# A nanobody at the strands and loops of a methyltransferase

A phenylalanine sits in a loop on the surface of methyltransferase type 11 from *Spirochaeta thermophila*, with acidic residues just before it and prolines just after. This loop and the neighbouring strands are the target site for a 113-residue nanobody. All structures and changes in binding described here are computed predictions, unconfirmed by measurement.

Target sequence: MREFFDRIQGYYVKRLKKFSRSPRERHLAVGWESRDAQERRFRVLLDHVPLEGGSLLDVGCGLGDLYGFLKREGVACDYTGMDILPAMVEQARTSWPEGRFMVGDVCSEDLFPPHSFDVVYASGMFNLRVKDNYAFLGRALGVFRSLARRAVVCSMLSVKSPFPEPEYFYYEVDRVRRLAEAGPWRVEVMEHYMDNDLTLVCRKGGL

Starting binder: DVQLVESGGGLVQPGGSLRLSCAASESLFSIDRMAWYRQGPGEQRELVAVIFSDGFTNYADSVKGRFTISRDNAKNMVYLLMSNLRPEDTAVYYCNRRRKEPWGQGTQVTVSS

Numbering is sequential along each chain, without an antibody scheme. In the starting design, which is the first lead, binder Leu47, Phe52, Phe56 and Asn58 surround that phenylalanine, target Phe112. Binder Arg33 hydrogen-bonds to the backbone of target Asp110 and Leu111, while binder Arg98 and Arg99 form salt bridges with target Glu109 and Asp110, respectively. Every mutation is made in the binder, on the current lead.

## The CDR2 rings and the arginines at the acidic loop

Do F52I in CDR2 and R98H in CDR3 make the association less stable? Yes, it is predicted to be far less stable. In the current lead, Phe52 rests on target Met102 and Phe112, and Arg98 pairs with target Glu109. Isoleucine lacks the flat ring and histidine is mostly uncharged, so either could be responsible, but the mutant cannot be placed reliably on the target.

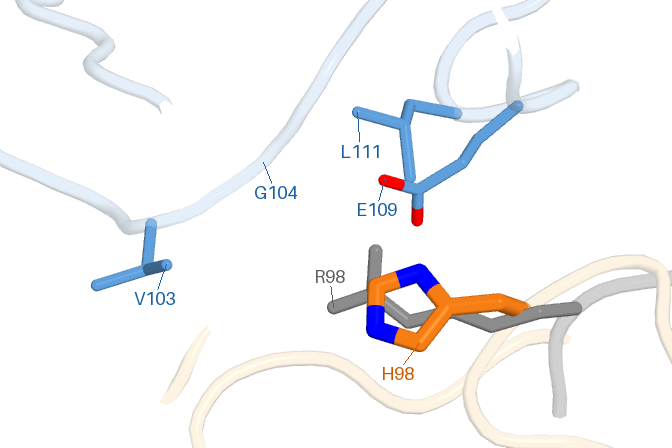
R98H beside target Glu109 and Leu111, with the old side chain gray, the new one orange and target residues blue. Dashes in these pictures mark polar contacts in a single prediction; the description keeps to bonds found in a majority of the models.

Do R33N in CDR1 and N58D in CDR2 leave binding better or worse? Much worse, by prediction. Asparagine has less reach toward the target backbone than Arg33, and Asp58 brings a charge to where Asn58 meets target Phe112, Pro113 and Ser116. With no trustworthy model of this complex, both remain only possible causes.

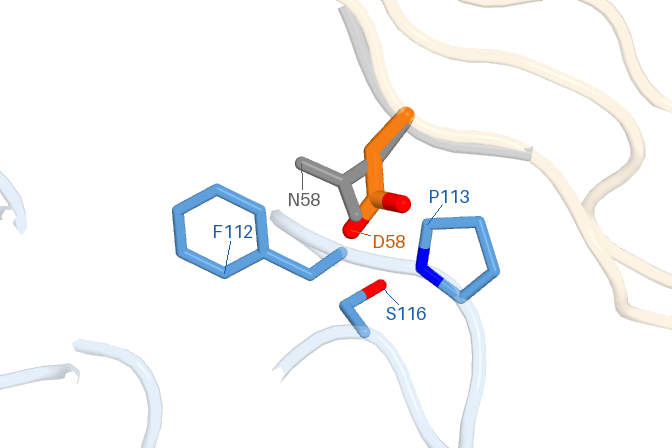
N58D laid onto the earlier design's pose, near target Phe112, Pro113 and Ser116.

Is complex formation favoured or disfavoured by F56L with R98S? Strongly disfavoured, in the model. Phe56 in CDR2 spans target Arg100, Met102, Phe112 and Phe117, whereas leucine reaches neither target ring. Ser98 gives up the salt bridge to target Glu109. Binder Asp54 newly meets target Arg100, but apparently cannot offset these losses.

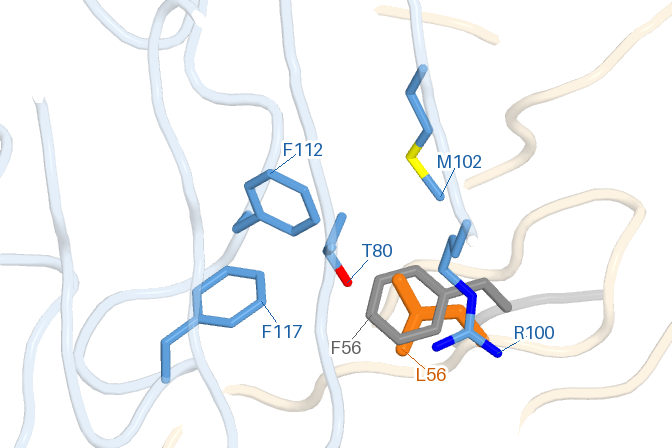
F56L among target Arg100, Met102, Phe112 and Phe117.

Would R33Y alone make this a worse binder or a better one? It is expected to be far worse. Arg33 lies against target Leu111 and bonds to the loop backbone. A rigid, bulky tyrosine may not fit that space, although the mutant's placement is too uncertain to show it.

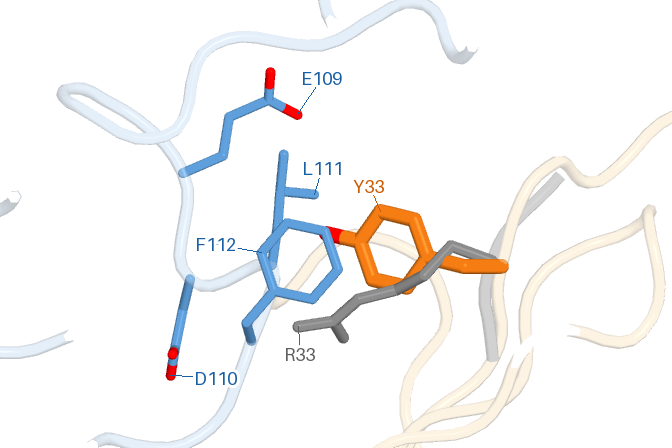
R33Y laid onto the earlier design's pose, near target Asp110, Leu111 and Phe112.

How does F56M look for binding? Poor: predicted binding deteriorates sharply. Methionine retains the contacts with target Arg100, Met102 and Phe117 but loses Phe112. As this is the only mutation, the result suggests that covering the target's Phe112 ring matters.

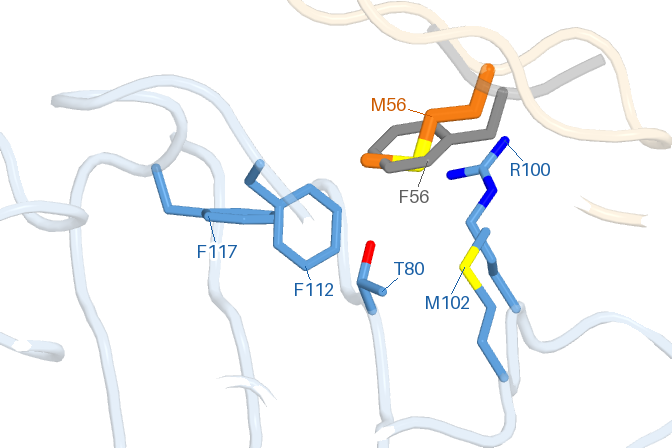
F56M with target Arg100, Met102, Phe112 and Phe117.

Do R98N and R99A in CDR3 destabilise the association? No, computed stability is about the same, and the current lead stays. Asn98 only grazes target Glu109 and Leu111, and Ala99 lets go of target Asp110. Both salt bridges vanish at little apparent cost, which the contacts do not explain. In general, exposed ion pairs can contribute little because water competes for their charges.

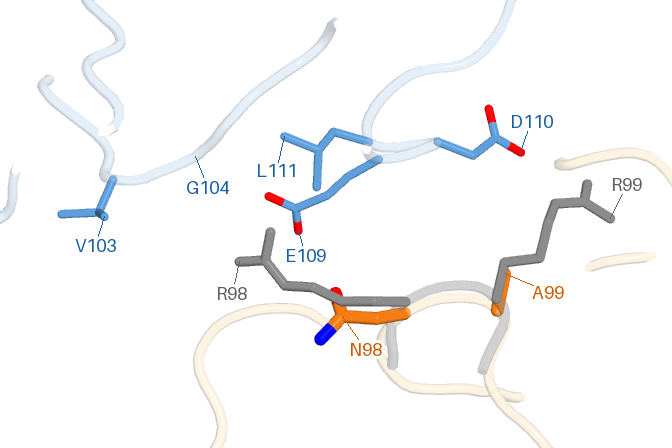
R98N and R99A facing target Glu109, Asp110 and Leu111.

## CDR2 and its surroundings

Does F56M combined with N58L leave binding better or worse than in the current lead? Better, by prediction, and both mutations are carried forward. Met56 now touches only target Arg100, while Leu58 takes over asparagine's contacts with target Phe112, Pro113 and Ser116. Elsewhere, binder Asp32 gains a salt bridge to target Arg93, and binder Tyr37 a hydrogen bond to the backbone of target Asp110.

Since F56M alone fares badly, the improvement points to N58L. A nonpolar leucine probably suits the target's ring and proline better than a polar amide does.

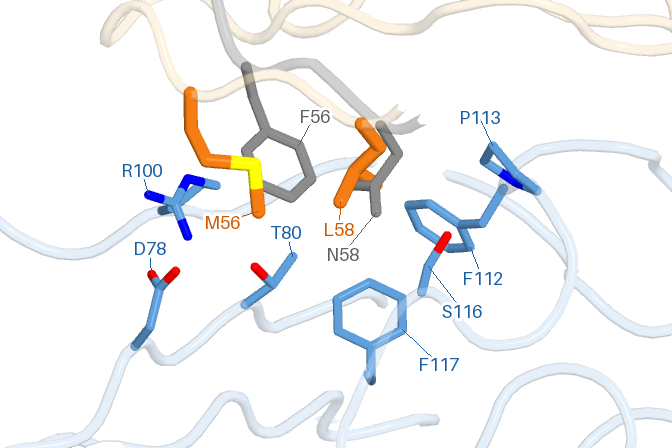
N58L and F56M near target Arg100, Phe112, Pro113 and Ser116.

Do F52W and D54G favour or disfavour the complex? They are predicted to disfavour it heavily. In the current lead, Phe52 touches target Thr80, Arg100, Met102 and Phe112; the larger tryptophan keeps only Met102 and Phe112. Glycine removes the salt bridge from Asp54 to target Arg100 and may loosen CDR2. Binder Met56 gains packing, yet the design still suffers, and the blame cannot be divided between the mutations.

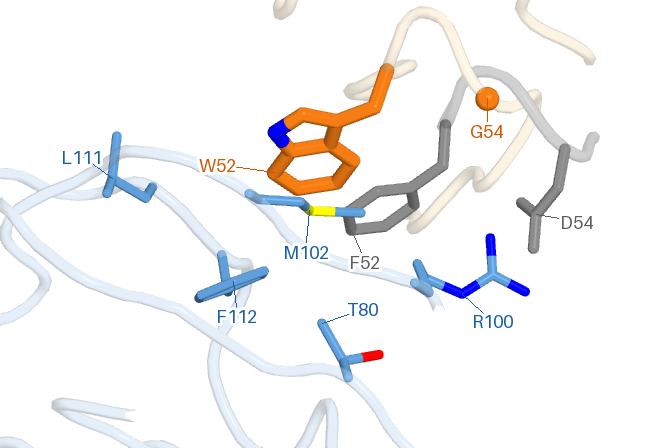
F52W and D54G with target Thr80, Arg100, Met102 and Phe112.

Would F29S in CDR1 and T57P in CDR2 make binding worse or better? Far better, in the model, and this design becomes the current lead. Neither position holds a lasting contact with the target, before or after. Elsewhere, binder Asp61 regains a hydrogen bond to target His115 and binder Arg98 gains one to the backbone of target Val103, while binder Tyr37 loses its own.

Proline may stiffen CDR2 in a useful shape, or serine may let CDR1 settle differently. The effect seems indirect, and neither mutation can take sole credit.

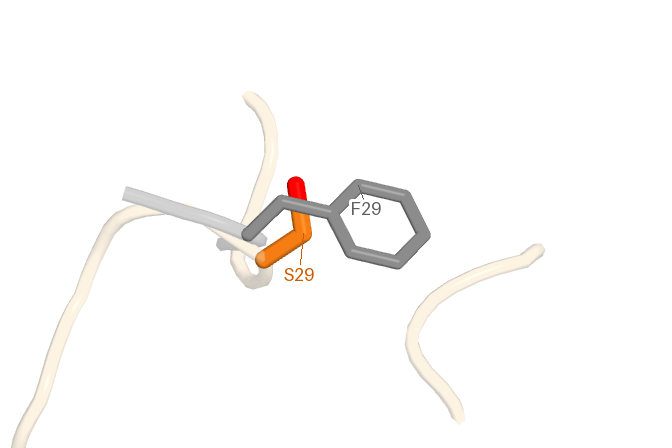
F29S, with no target residue close enough to be drawn.

## Binder position 58 and CDR3

How do L58H and R98L look for binding? Poor, with a large predicted decline. Histidine keeps leucine's neighbours, target Phe112, Pro113, Ser116 and Phe117, but is more polar. Leu98 still rests on target Leu111, yet cannot bond to the Val103 backbone or pair with Glu109. Binder Arg33 picks up both interactions without rescuing the design.

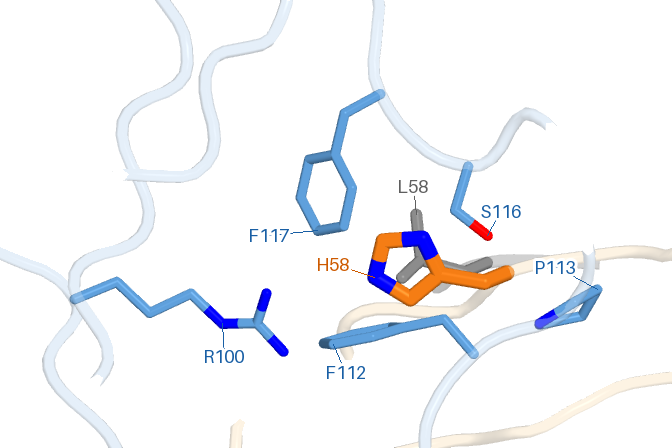
L58H among target Phe112, Pro113, Ser116 and Phe117.

Is the association less stable with L58Y and K100M? Yes, it is computed to be less stable. Tyrosine preserves leucine's contacts and adds a hydrogen bond to target Thr80. In CDR3, methionine loses the faint contact of binder Lys100 with target Ser108. Either mutation may carry the cost, and an added hydrogen bond evidently does not guarantee a gain.

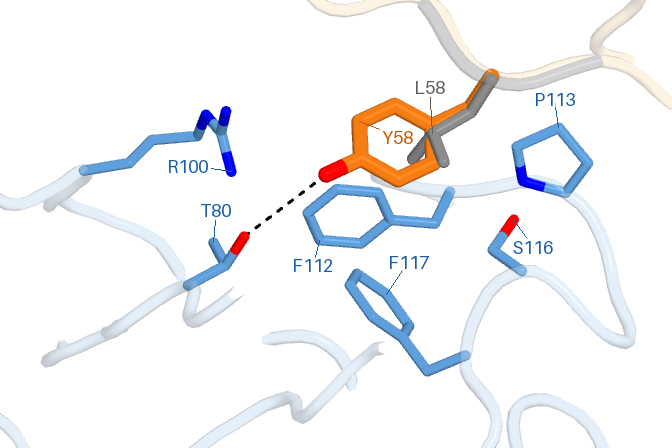
L58Y with target Thr80, Phe112, Pro113 and Phe117.

Does R98V leave binding better or worse? Much worse, the prediction says. Valine stays against target Leu111 but forfeits the Glu109 salt bridge and the Val103 backbone bond. Binder Arg33 also shifts from target Leu111 toward Val103. Arg98 appears more important here than when it was replaced together with Arg99 in the starting design, perhaps because it has since acquired that backbone bond.

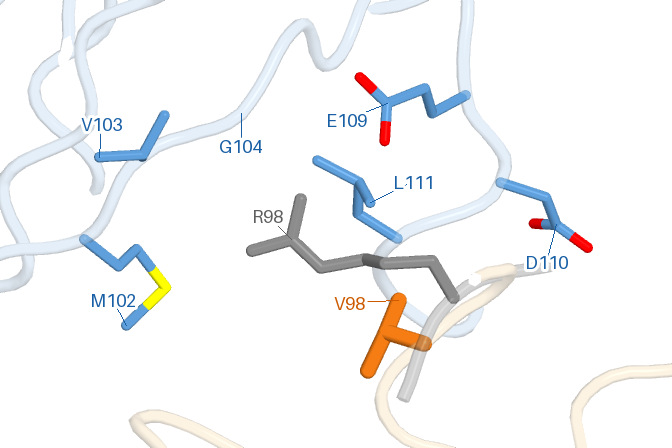
R98V beside target Val103, Glu109 and Leu111.

Is complex formation favoured or disfavoured when R98V comes with R99N? Strongly disfavoured in the model, relative to the current lead. Val98 shows the same losses, and Asn99 merely brushes target Asp110, with which arginine forms a salt bridge. R98V is so damaging alone that this says little about binder position 99.

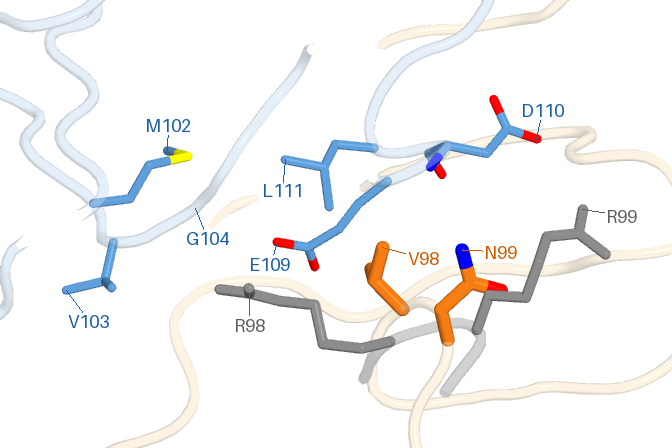
R98V and R99N near target Val103, Glu109, Asp110 and Leu111.

## Around target Met102 and the acidic loop

Would R33K with F52Q make the binder worse or better? Far worse, by prediction. Lysine keeps the charge but lacks the branched group that Arg33 presents to the backbone of target Asp110 and Leu111. Glutamine replaces a ring lying on target Met102 and Phe112 with a polar amide. No dependable binding arrangement emerges, so these explanations are tentative.

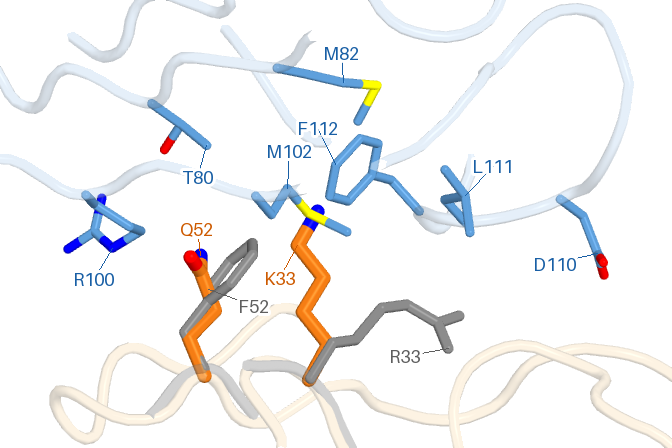
R33K and F52Q laid onto the earlier design's pose, near target Met102, Asp110, Leu111 and Phe112.

How does K100V look for binding? Poor: modelled binding weakens. Binder Lys100 only skims target Ser108, and valine only skims target Glu109, so contacts offer little explanation. Lysine's charge may help near the acidic loop, or the mutation may alter the shape of CDR3.

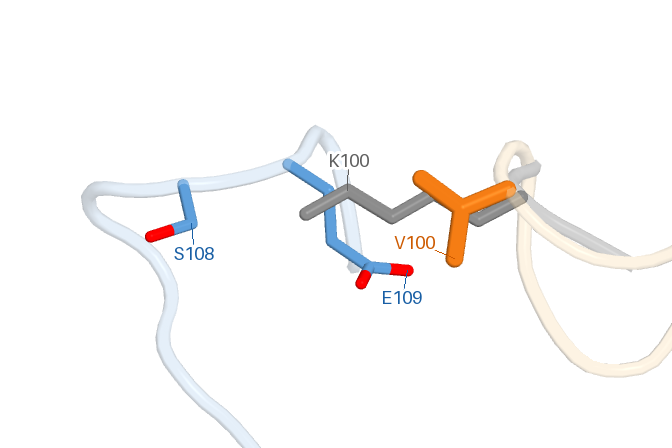
K100V near target Ser108 and Glu109.

Does R33I make the association less stable? No, it is predicted to become more stable, and this design is now the current lead. Isoleucine gives up arginine's hydrogen bonds to target Asp110 and Leu111 and its packing on Leu111, keeping only Met102. A compact nonpolar group may suit that methionine while avoiding the cost of partly burying a charge. Tyrosine's result on the starting design suggests that shape or context matters too.

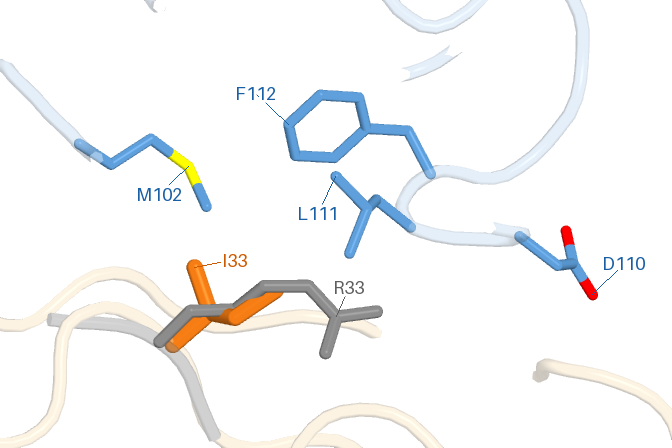
R33I with target Met102, Asp110 and Leu111.

## The patch at target Phe112 and Phe117

Does L58F leave binding better or worse than in the current lead? Worse, as computed. Phenylalanine meets the same target residues as leucine: Phe112, Ser116 and Phe117. The contacts therefore do not account for the decline, though a rigid ring may fit less comfortably than a smaller, branched chain.

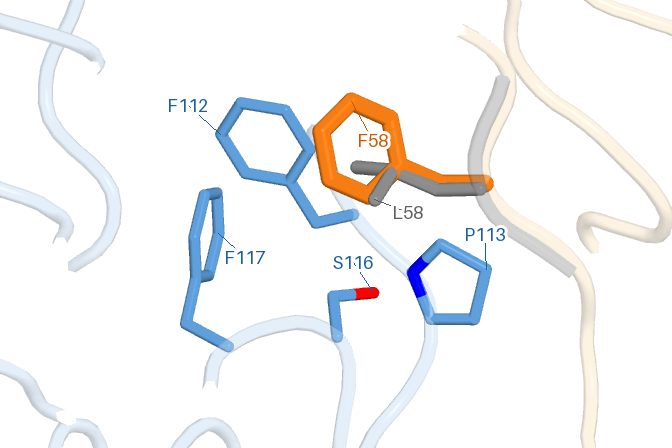
L58F against target Phe112, Ser116 and Phe117.

Do L58S and R99S favour or disfavour complex formation? They are predicted to disfavour it. Ser58 trades leucine's packing on target Phe112 and Phe117 for a hydrogen bond to Ser116, and binder Ser99 loses the salt bridge to target Asp110. Uncovering the rings is a plausible cause, but the two mutations are not separated.

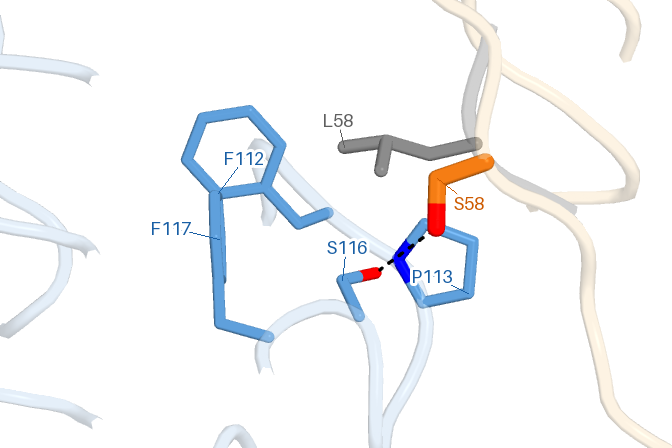
L58S near target Phe112, Ser116 and Phe117.

## The whole interface

The best design overall carries F29S, R33I, F56M, T57P and N58L. It is predicted to bind far better than the starting design, and its interface is modelled with confidence.

Final binder: DVQLVESGGGLVQPGGSLRLSCAASESLSSIDIMAWYRQGPGEQRELVAVIFSDGMPLYADSVKGRFTISRDNAKNMVYLLMSNLRPEDTAVYYCNRRRKEPWGQGTQVTVSS

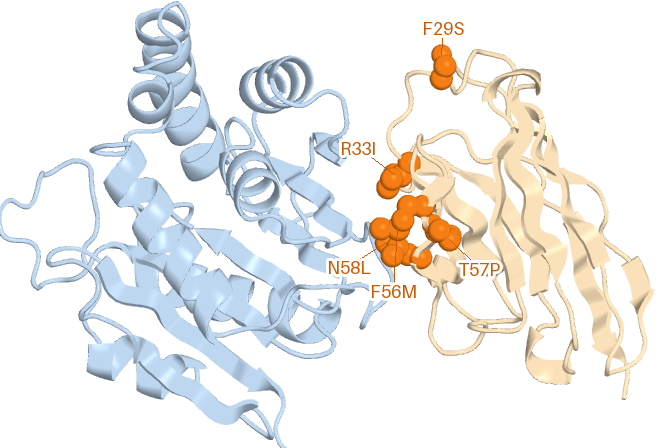
The final complex, with the target pale blue, the binder pale orange and side chains that differ from the start as orange spheres.

The predictions favour a binder that covers the target's nonpolar patch with well-sized hydrophobic side chains: leucine at 58 against target Phe112 and Phe117, and isoleucine at 33 against target Met102. They also support keeping binder Phe52, although its replacements all come with a second mutation. Binder Met56 succeeds only alongside Leu58, and Ser29 and Pro57 help as a pair without direct contact.

Around this patch, the clearest polar requirement in the later designs is binder Arg98, reaching target Glu109 and the Val103 backbone. The best design also pairs binder Asp54 with target Arg100 and binder Arg99 with target Asp110, though their individual worth is unresolved, and it retains binder Lys100.

The predictions argue against tyrosine at binder position 33, short nonpolar residues at 98, and rings or small polar groups at 58, where much of the evidence comes from paired mutations. On this target they favour well-fitted nonpolar packing at the centre, with long charged side chains at the acidic edge.